Designing a minibinder against an ArsR family regulator

The site on this target, an ArsR family transcriptional regulator from Ilyobacter, poses a problem of mixed chemistry: a few hydrophobic side chains lie among charged and polar ones on a largely helical surface. A binder must cover it while compensating polar groups for the water they lose.

Target sequence: MIIDDFQIKVFKALGHPVRFAIVKKLLEGERCVCQLQEDVDFSQSNLSQHLKILKNSGVLSSEKKGLNVHYKIKRDEIIEVIRLVESFVKKDILEMAEGMK

Starting binder, 81 residues: SEAELQAEVNKTGDEMLEYNQAAQKLLIATGSEKLADEARSVISQLDDMQDELLDNPGKLDQAQALAAESKAAVESIRARQ

Here is the predicted structure of the unmutated complex.
């Protein structure tokens, strides 16, 4: 199933700590590469290569605005997936914590 | 030097991305299950090596070898399509 192949590619792109952190920063809107590079967490992380991987997977889109490249999450559905996973992970963590009491 | 290593990592990363994209286009375009499976194999190996190289620059030689193999595979699939 070709749809499966492209779904897997999206999940592979999201499943890296640096790339997940990039996507989390972009949840509230687009940012230029310059803004992302100023973040200490990305200064030694091969930021440009990770952004290219995210764009290639269809998670991000980019646009050159003057001398700067801006990245954003390509589709709102990706934001929804990230938020839904956050929601159920929080529930599972809470259940694990309650079980330890 | 460190700068020369990073430049080679970036260059090889860009090449692997190029062949990854080419293989994806071939996967979409082909009607052949055999050629689709070959394209999937190229994509899967490149996906893994892209992360391995960024996580460990010591993988540069392996990444360069895979980039060359992937270029040949893409060209072969394209010629048989």
């Amino acid at each position: 199933m070709i749809i499966d192949d492209f779904q897997i590619k999206v999940f592979k792109a999201l499943g890296h700590p640096v790339r997940f952190a990039i996507v989390k920063k972009l949840l509230e809107g687009e940012r230029c590469v310059c803004q992302l590079q100023e973040d200490v967490d990305f200064s030694q992380s091969n930021l440009s290569q990770h952004l290219k991987i995210l764009k290639n997977s269809g998670v991000l889109s980019s646009e050159k605005k003057g001398l700067n490249v801006h990245y954003k999450i390509k589709r709102d559905e990706i934001i929804e997936v990230i938020r839904l996973v956050e929601s159920f992970v929080k529930k599972d963590i809470l259940e694990m914590a309650e079980g330890m009491k | 030097s460190e700068a020369e290593l990073q430049a080679e990592v970036n260059k090889t990363g860009d090449e692997m991305l190029e062949y990854n994209q080419a293989a994806q286009k071939l996967l979409i375009a082909t009607g052949s299950e055999k050629l689709a499976d070959e394209a999937r194999s190229v994509i899967s190996q490149l996906d893994d090596m892209q992360d391995e190289l960024l996580d460990n620059p010591g993988k540069l030689d392996q990444a360069q070898a895979l980039a060359a193999e992937s270029k040949a595979a893409v060209e072969s699939i394209r010629a048989r399509q």

All structures and outcomes here are computed predictions, with no binding experiments behind them. Each round applies mutations to the baseline, meaning the best design so far.

Round 1. Problem: How would you characterise the predicted effect of Q24V/L54Y on binding? Solution: Very unfavourable; the baseline stays. On binder helix 1, V24 still touches target F6 and K9 but loses glutamine's hydrogen bond to N56. On helix 2, Y54 keeps leucine's contacts with target N46, Q49 and H50, reaches I53 and hydrogen-bonds to Q49. The lost bond or tyrosine's bulk may outweigh these gains.

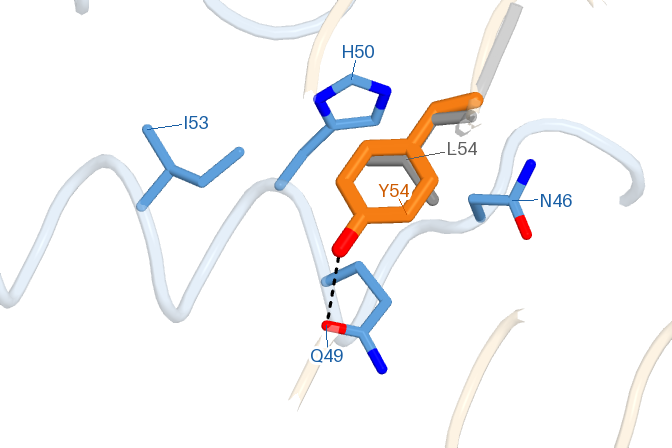
L54Y beside target N46, Q49, H50 and I53, with the old side chain gray, the new one orange and target residues blue. Only one of the repeated predictions is pictured each time, with dashes for its possible hydrogen bonds; some don't hold up in repeat predictions, and the text doesn't count them.

Round 2. Problem: What is the expected affinity change for D14F/I28K? Solution: An increase, and this becomes the baseline. On helix 1, F14 rests against target Q49, replacing aspartate's hydrogen bond to Q49 and salt bridge with K52. K28 keeps isoleucine's contact with target F6 but leaves I2, and binder L17 now reaches target Q49. A ring may be cheaper to bury than a carboxylate, though neither mutation is tested alone.

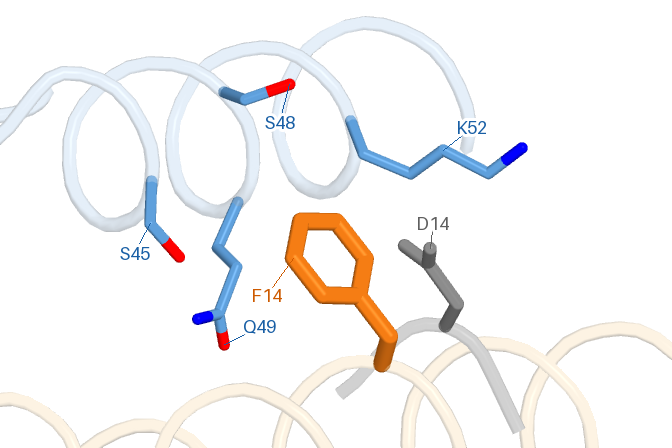
D14F beside target S45, S48, Q49 and K52.

Round 3. Problem: Weaker or stronger in prediction: the binder with F14H/L54A? Solution: Much weaker. The variant cannot be placed reliably, so its contacts are unknown. Alanine is probably too short to cover target N46, Q49 and H50 as leucine does, while histidine is more polar than the phenylalanine lying against target Q49.

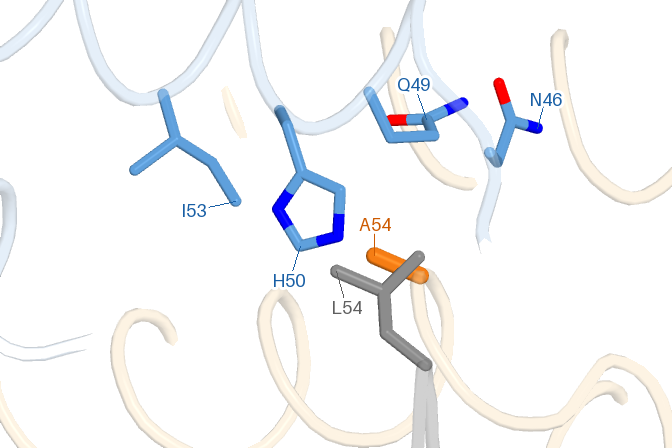
L54A beside target N46, Q49, H50 and I53.

Round 4. Problem: What effect is Q24H/L54R predicted to have? Solution: Binding suffers greatly, and no dependable binding arrangement emerges. In the baseline, binder Q24 touches target K9, and binder L54 lies against target N46, Q49 and H50. Arginine's length and positive charge may suit this already basic surface poorly.

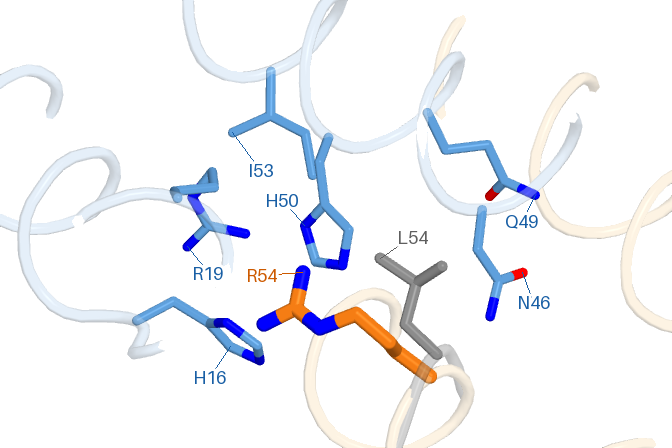
L54R, overlaid on the baseline pose, near target H16, R19, N46, Q49 and H50.

Round 5. Problem: How is affinity expected to change with R40F/S44Q? Solution: It falls sharply. On helix 2, F40 still touches target D5 but cannot form arginine's salt bridge, a plausible cause. Binder S44 only grazes target K12, and Q44 finds no lasting partner. A new salt bridge from binder D48 to target K12 does not rescue the design.

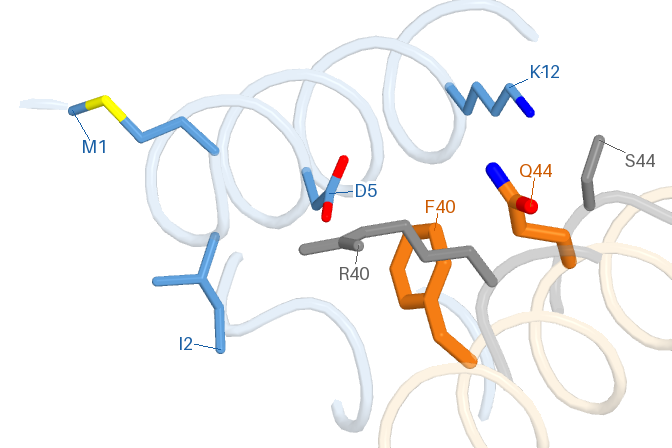
R40F/S44Q with target M1, I2, D5 and K12.

Round 6. Problem: Is modelled binding weaker or stronger with L17N/D55N? Solution: Far weaker. On helix 1, N17 trades leucine's packing against target Q49, K52 and I53 for a hydrogen bond to N56. On helix 2, N55 loses aspartate's hydrogen bond to target H16. Either loss could matter.

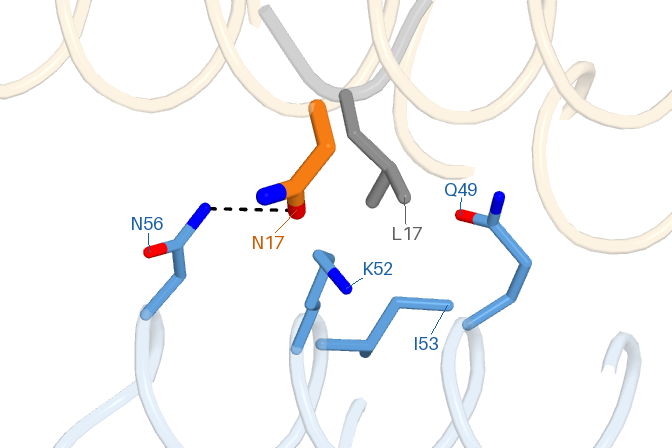
L17N beside target Q49, K52, I53 and N56.

Round 7. Problem: How would you describe the computed effect of L17F/Q21P on binding? Solution: Strongly unfavourable. F17 meets the same target residues as leucine, but binder F14 loses contact with target Q49. P21 gives up glutamine's hydrogen bond to target N56 and, lacking a backbone amide hydrogen, may also distort helix 1.

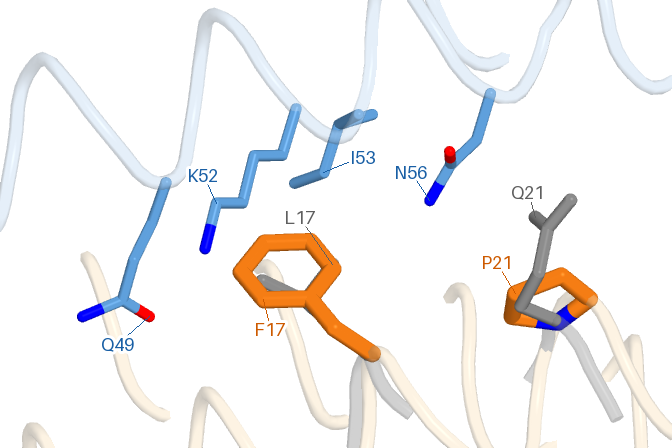
L17F/Q21P with target Q49, K52, I53 and N56.

Round 8. Problem: What affinity change is expected for Q24A/R40H? Solution: A decrease. A24 no longer reaches target K9, and H40 holds target D5 through a hydrogen bond in place of a salt bridge. Histidine, being mostly uncharged, is probably only a partial substitute for arginine.

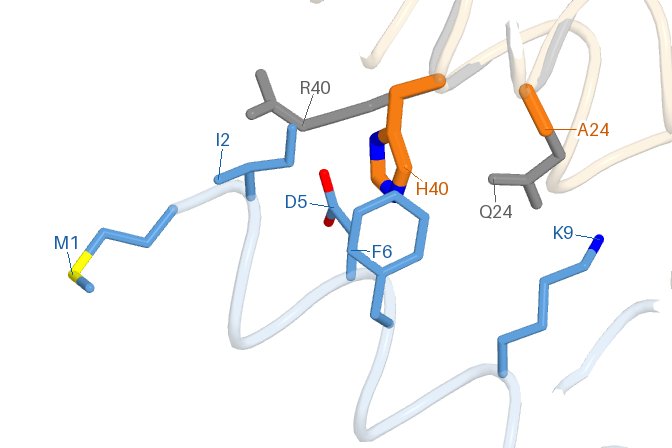
Q24A/R40H with target I2, D5, F6 and K9.

Round 9. Problem: Weaker or stronger, as modelled: the binder with N10D/Q24E? Solution: Stronger, so both mutations join the baseline. On helix 1, D10 keeps asparagine's hydrogen bond to target S45 and now also nestles against it. E24 loses glutamine's packing against target K9 and merely brushes F6 and N56. Added negative charge may complement this lysine-rich site, but neither residue forms a salt bridge, and the credit cannot be divided.

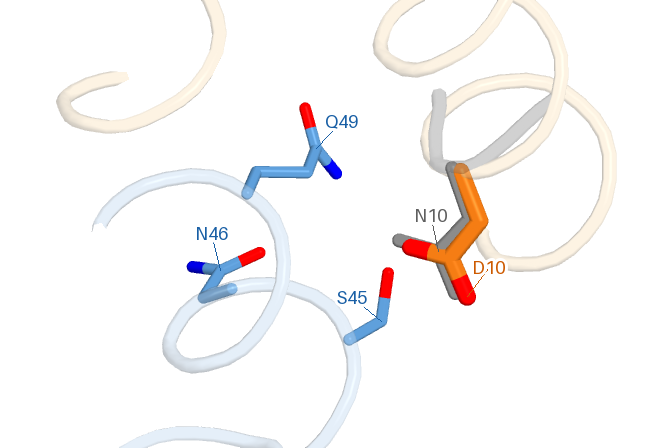
N10D beside target S45, N46 and Q49.

Round 10. Problem: How does L17Q/Q21S affect predicted binding? Solution: Binding suffers badly. Q17 hydrogen-bonds to target Q49 and touches K52, but lacks leucine's contact with I53. The short S21 loses the hydrogen bond to target N56. The new polar contacts seem a poor exchange.

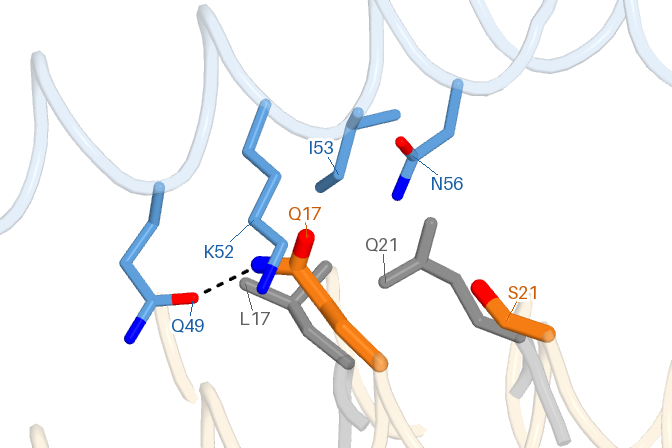
L17Q/Q21S with target Q49, K52, I53 and N56.

Round 11. Problem: What is the expected affinity change for E24Y/D51Q? Solution: A decrease. Y24 gains packing against target F6 and K9. On helix 2, Q51 hydrogen-bonds to target H16 and R19 but forfeits aspartate's salt bridge with R19. Binder Q21 and D55 also lose their bonds to target N56 and H16, respectively, so the cost may be spread across the interface.

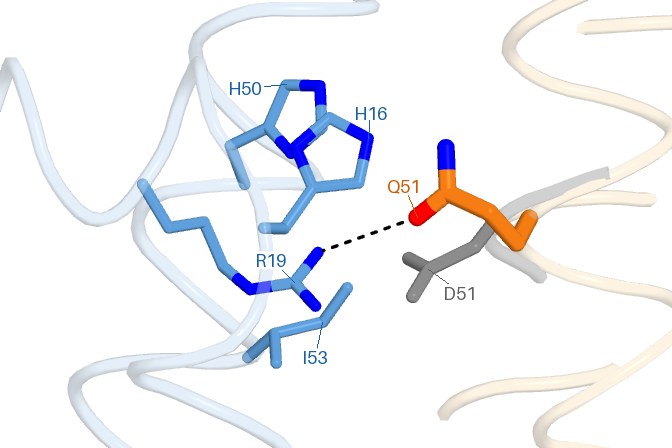
D51Q beside target H16, R19, H50 and I53.

Round 12. Problem: Is the binder with D10I/Q21R predicted to be weaker or stronger? Solution: Much weaker. I10 touches target S45 without aspartate's hydrogen bond, while R21 bonds to target N56 without glutamine's packing. These modest changes hardly explain so large a drop, though a more positive binder may be repelled by the basic site.

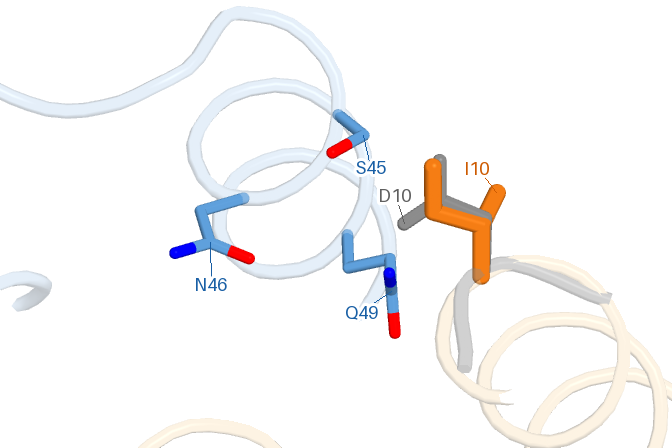
D10I beside target S45, N46 and Q49.

Round 13. Problem: How would you characterise the modelled effect of L17T/L27R? Solution: Highly unfavourable, with no trustworthy placement on the target. Both helix 1 leucines supply packing in the baseline, L17 against target Q49, K52 and I53, and L27 against target I2 and D5. A small polar side chain and a long charged one presumably replace them poorly.

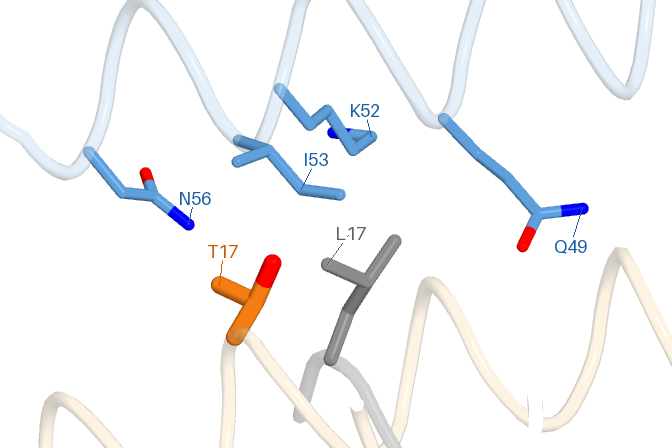
L17T, overlaid on the baseline pose, near target Q49, K52, I53 and N56.

Round 14. Problem: Which way is affinity expected to move with K28H/R40F? Solution: Steeply down. H28 touches target F6 as lysine does, but F40 again loses the salt bridge with target D5. Binder L27 comes away from target I2 and D5, and binder L17 from target I53. The resemblance to round 5 implicates R40F without isolating it.

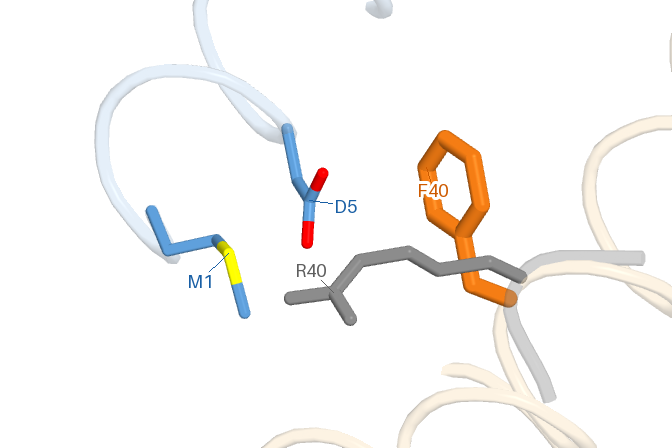
R40F beside target M1 and D5.

Round 15. Problem: Weaker or stronger in prediction: the binder with F14N/E24Y? Solution: Weaker. N14 replaces the ring's packing with hydrogen bonds to target Q49 and K52, and Y24 again settles against target F6 and K9. Binder L17 loses contact with target Q49 and I53, suggesting that the phenylalanine helps seat this neighbour.

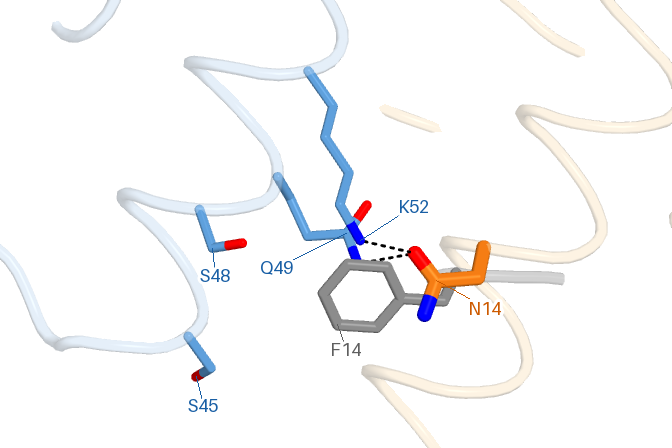
F14N beside target S45, S48, Q49 and K52.

Round 16. Problem: What is the predicted effect of Q50Y/D51R on binding? Solution: Very unfavourable, and the modelled complex is too uncertain to read. On helix 2, tyrosine replaces a glutamine that only skims target I53. Arginine replaces the aspartate paired with target R19, probably turning attraction into repulsion.

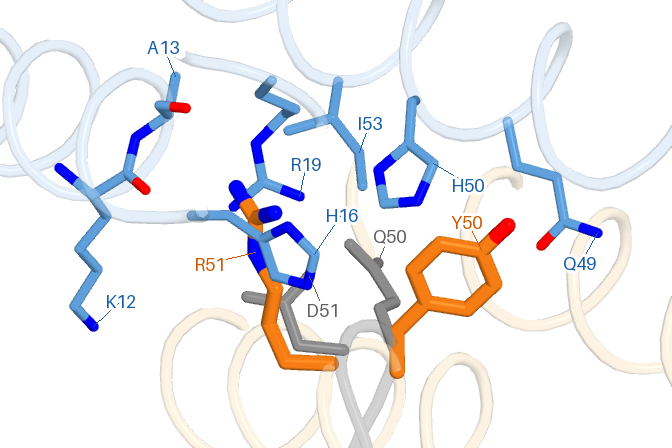
Q50Y/D51R, overlaid on the baseline pose, near target H16, R19, H50 and I53.

The best design is the one from round 9, carrying N10D/D14F/Q24E/I28K, and its predicted binding is far better than that of the start.

Final sequence: SEAELQAEVDKTGFEMLEYNQAAEKLLKATGSEKLADEARSVISQLDDMQDELLDNPGKLDQAQALAAESKAAVESIRARQ

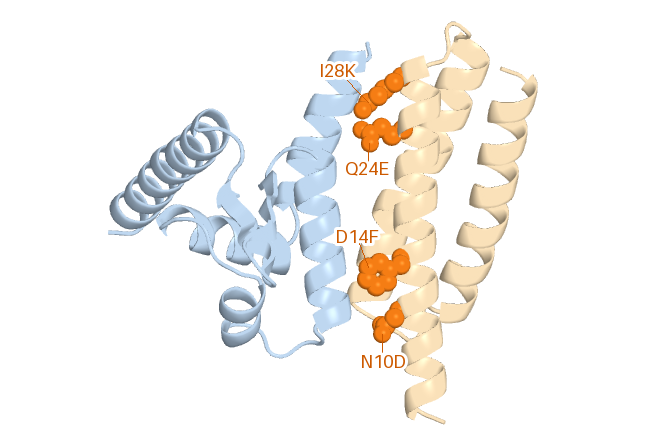
The final complex, with the target pale blue, the binder pale orange and the side chains of N10D/D14F/Q24E/I28K as orange spheres.

The predictions favor hydrophobic packing around target Q49, flanked by matched polar partners, although paired mutations leave each position's role an inference. The packing comes from binder F14, L17 and L54, which together cover target N46, Q49, H50, K52 and I53. Farther along, binder L27 and K28 cover target I2, D5 and F6.

Among charges, the predictions favor binder R40 opposite target D5, and acids opposite the basic residues: binder D51 at target R19, and the unvaried binder D47 at target K9 and K12. Hydrogen bonds from binder D10, N20, Q21 and D55 reach target S45, K9, N56 and H16, respectively. Binder position 24 accepts glutamate with little direct contact.

On the binder, the predictions argue against polar residues at 14 or 17, replacing leucine at 54, proline within helix 1, and removing or reversing the charges at 40 and 51. Extra hydrogen bonds are not expected to repay the loss of this packing or these salt bridges.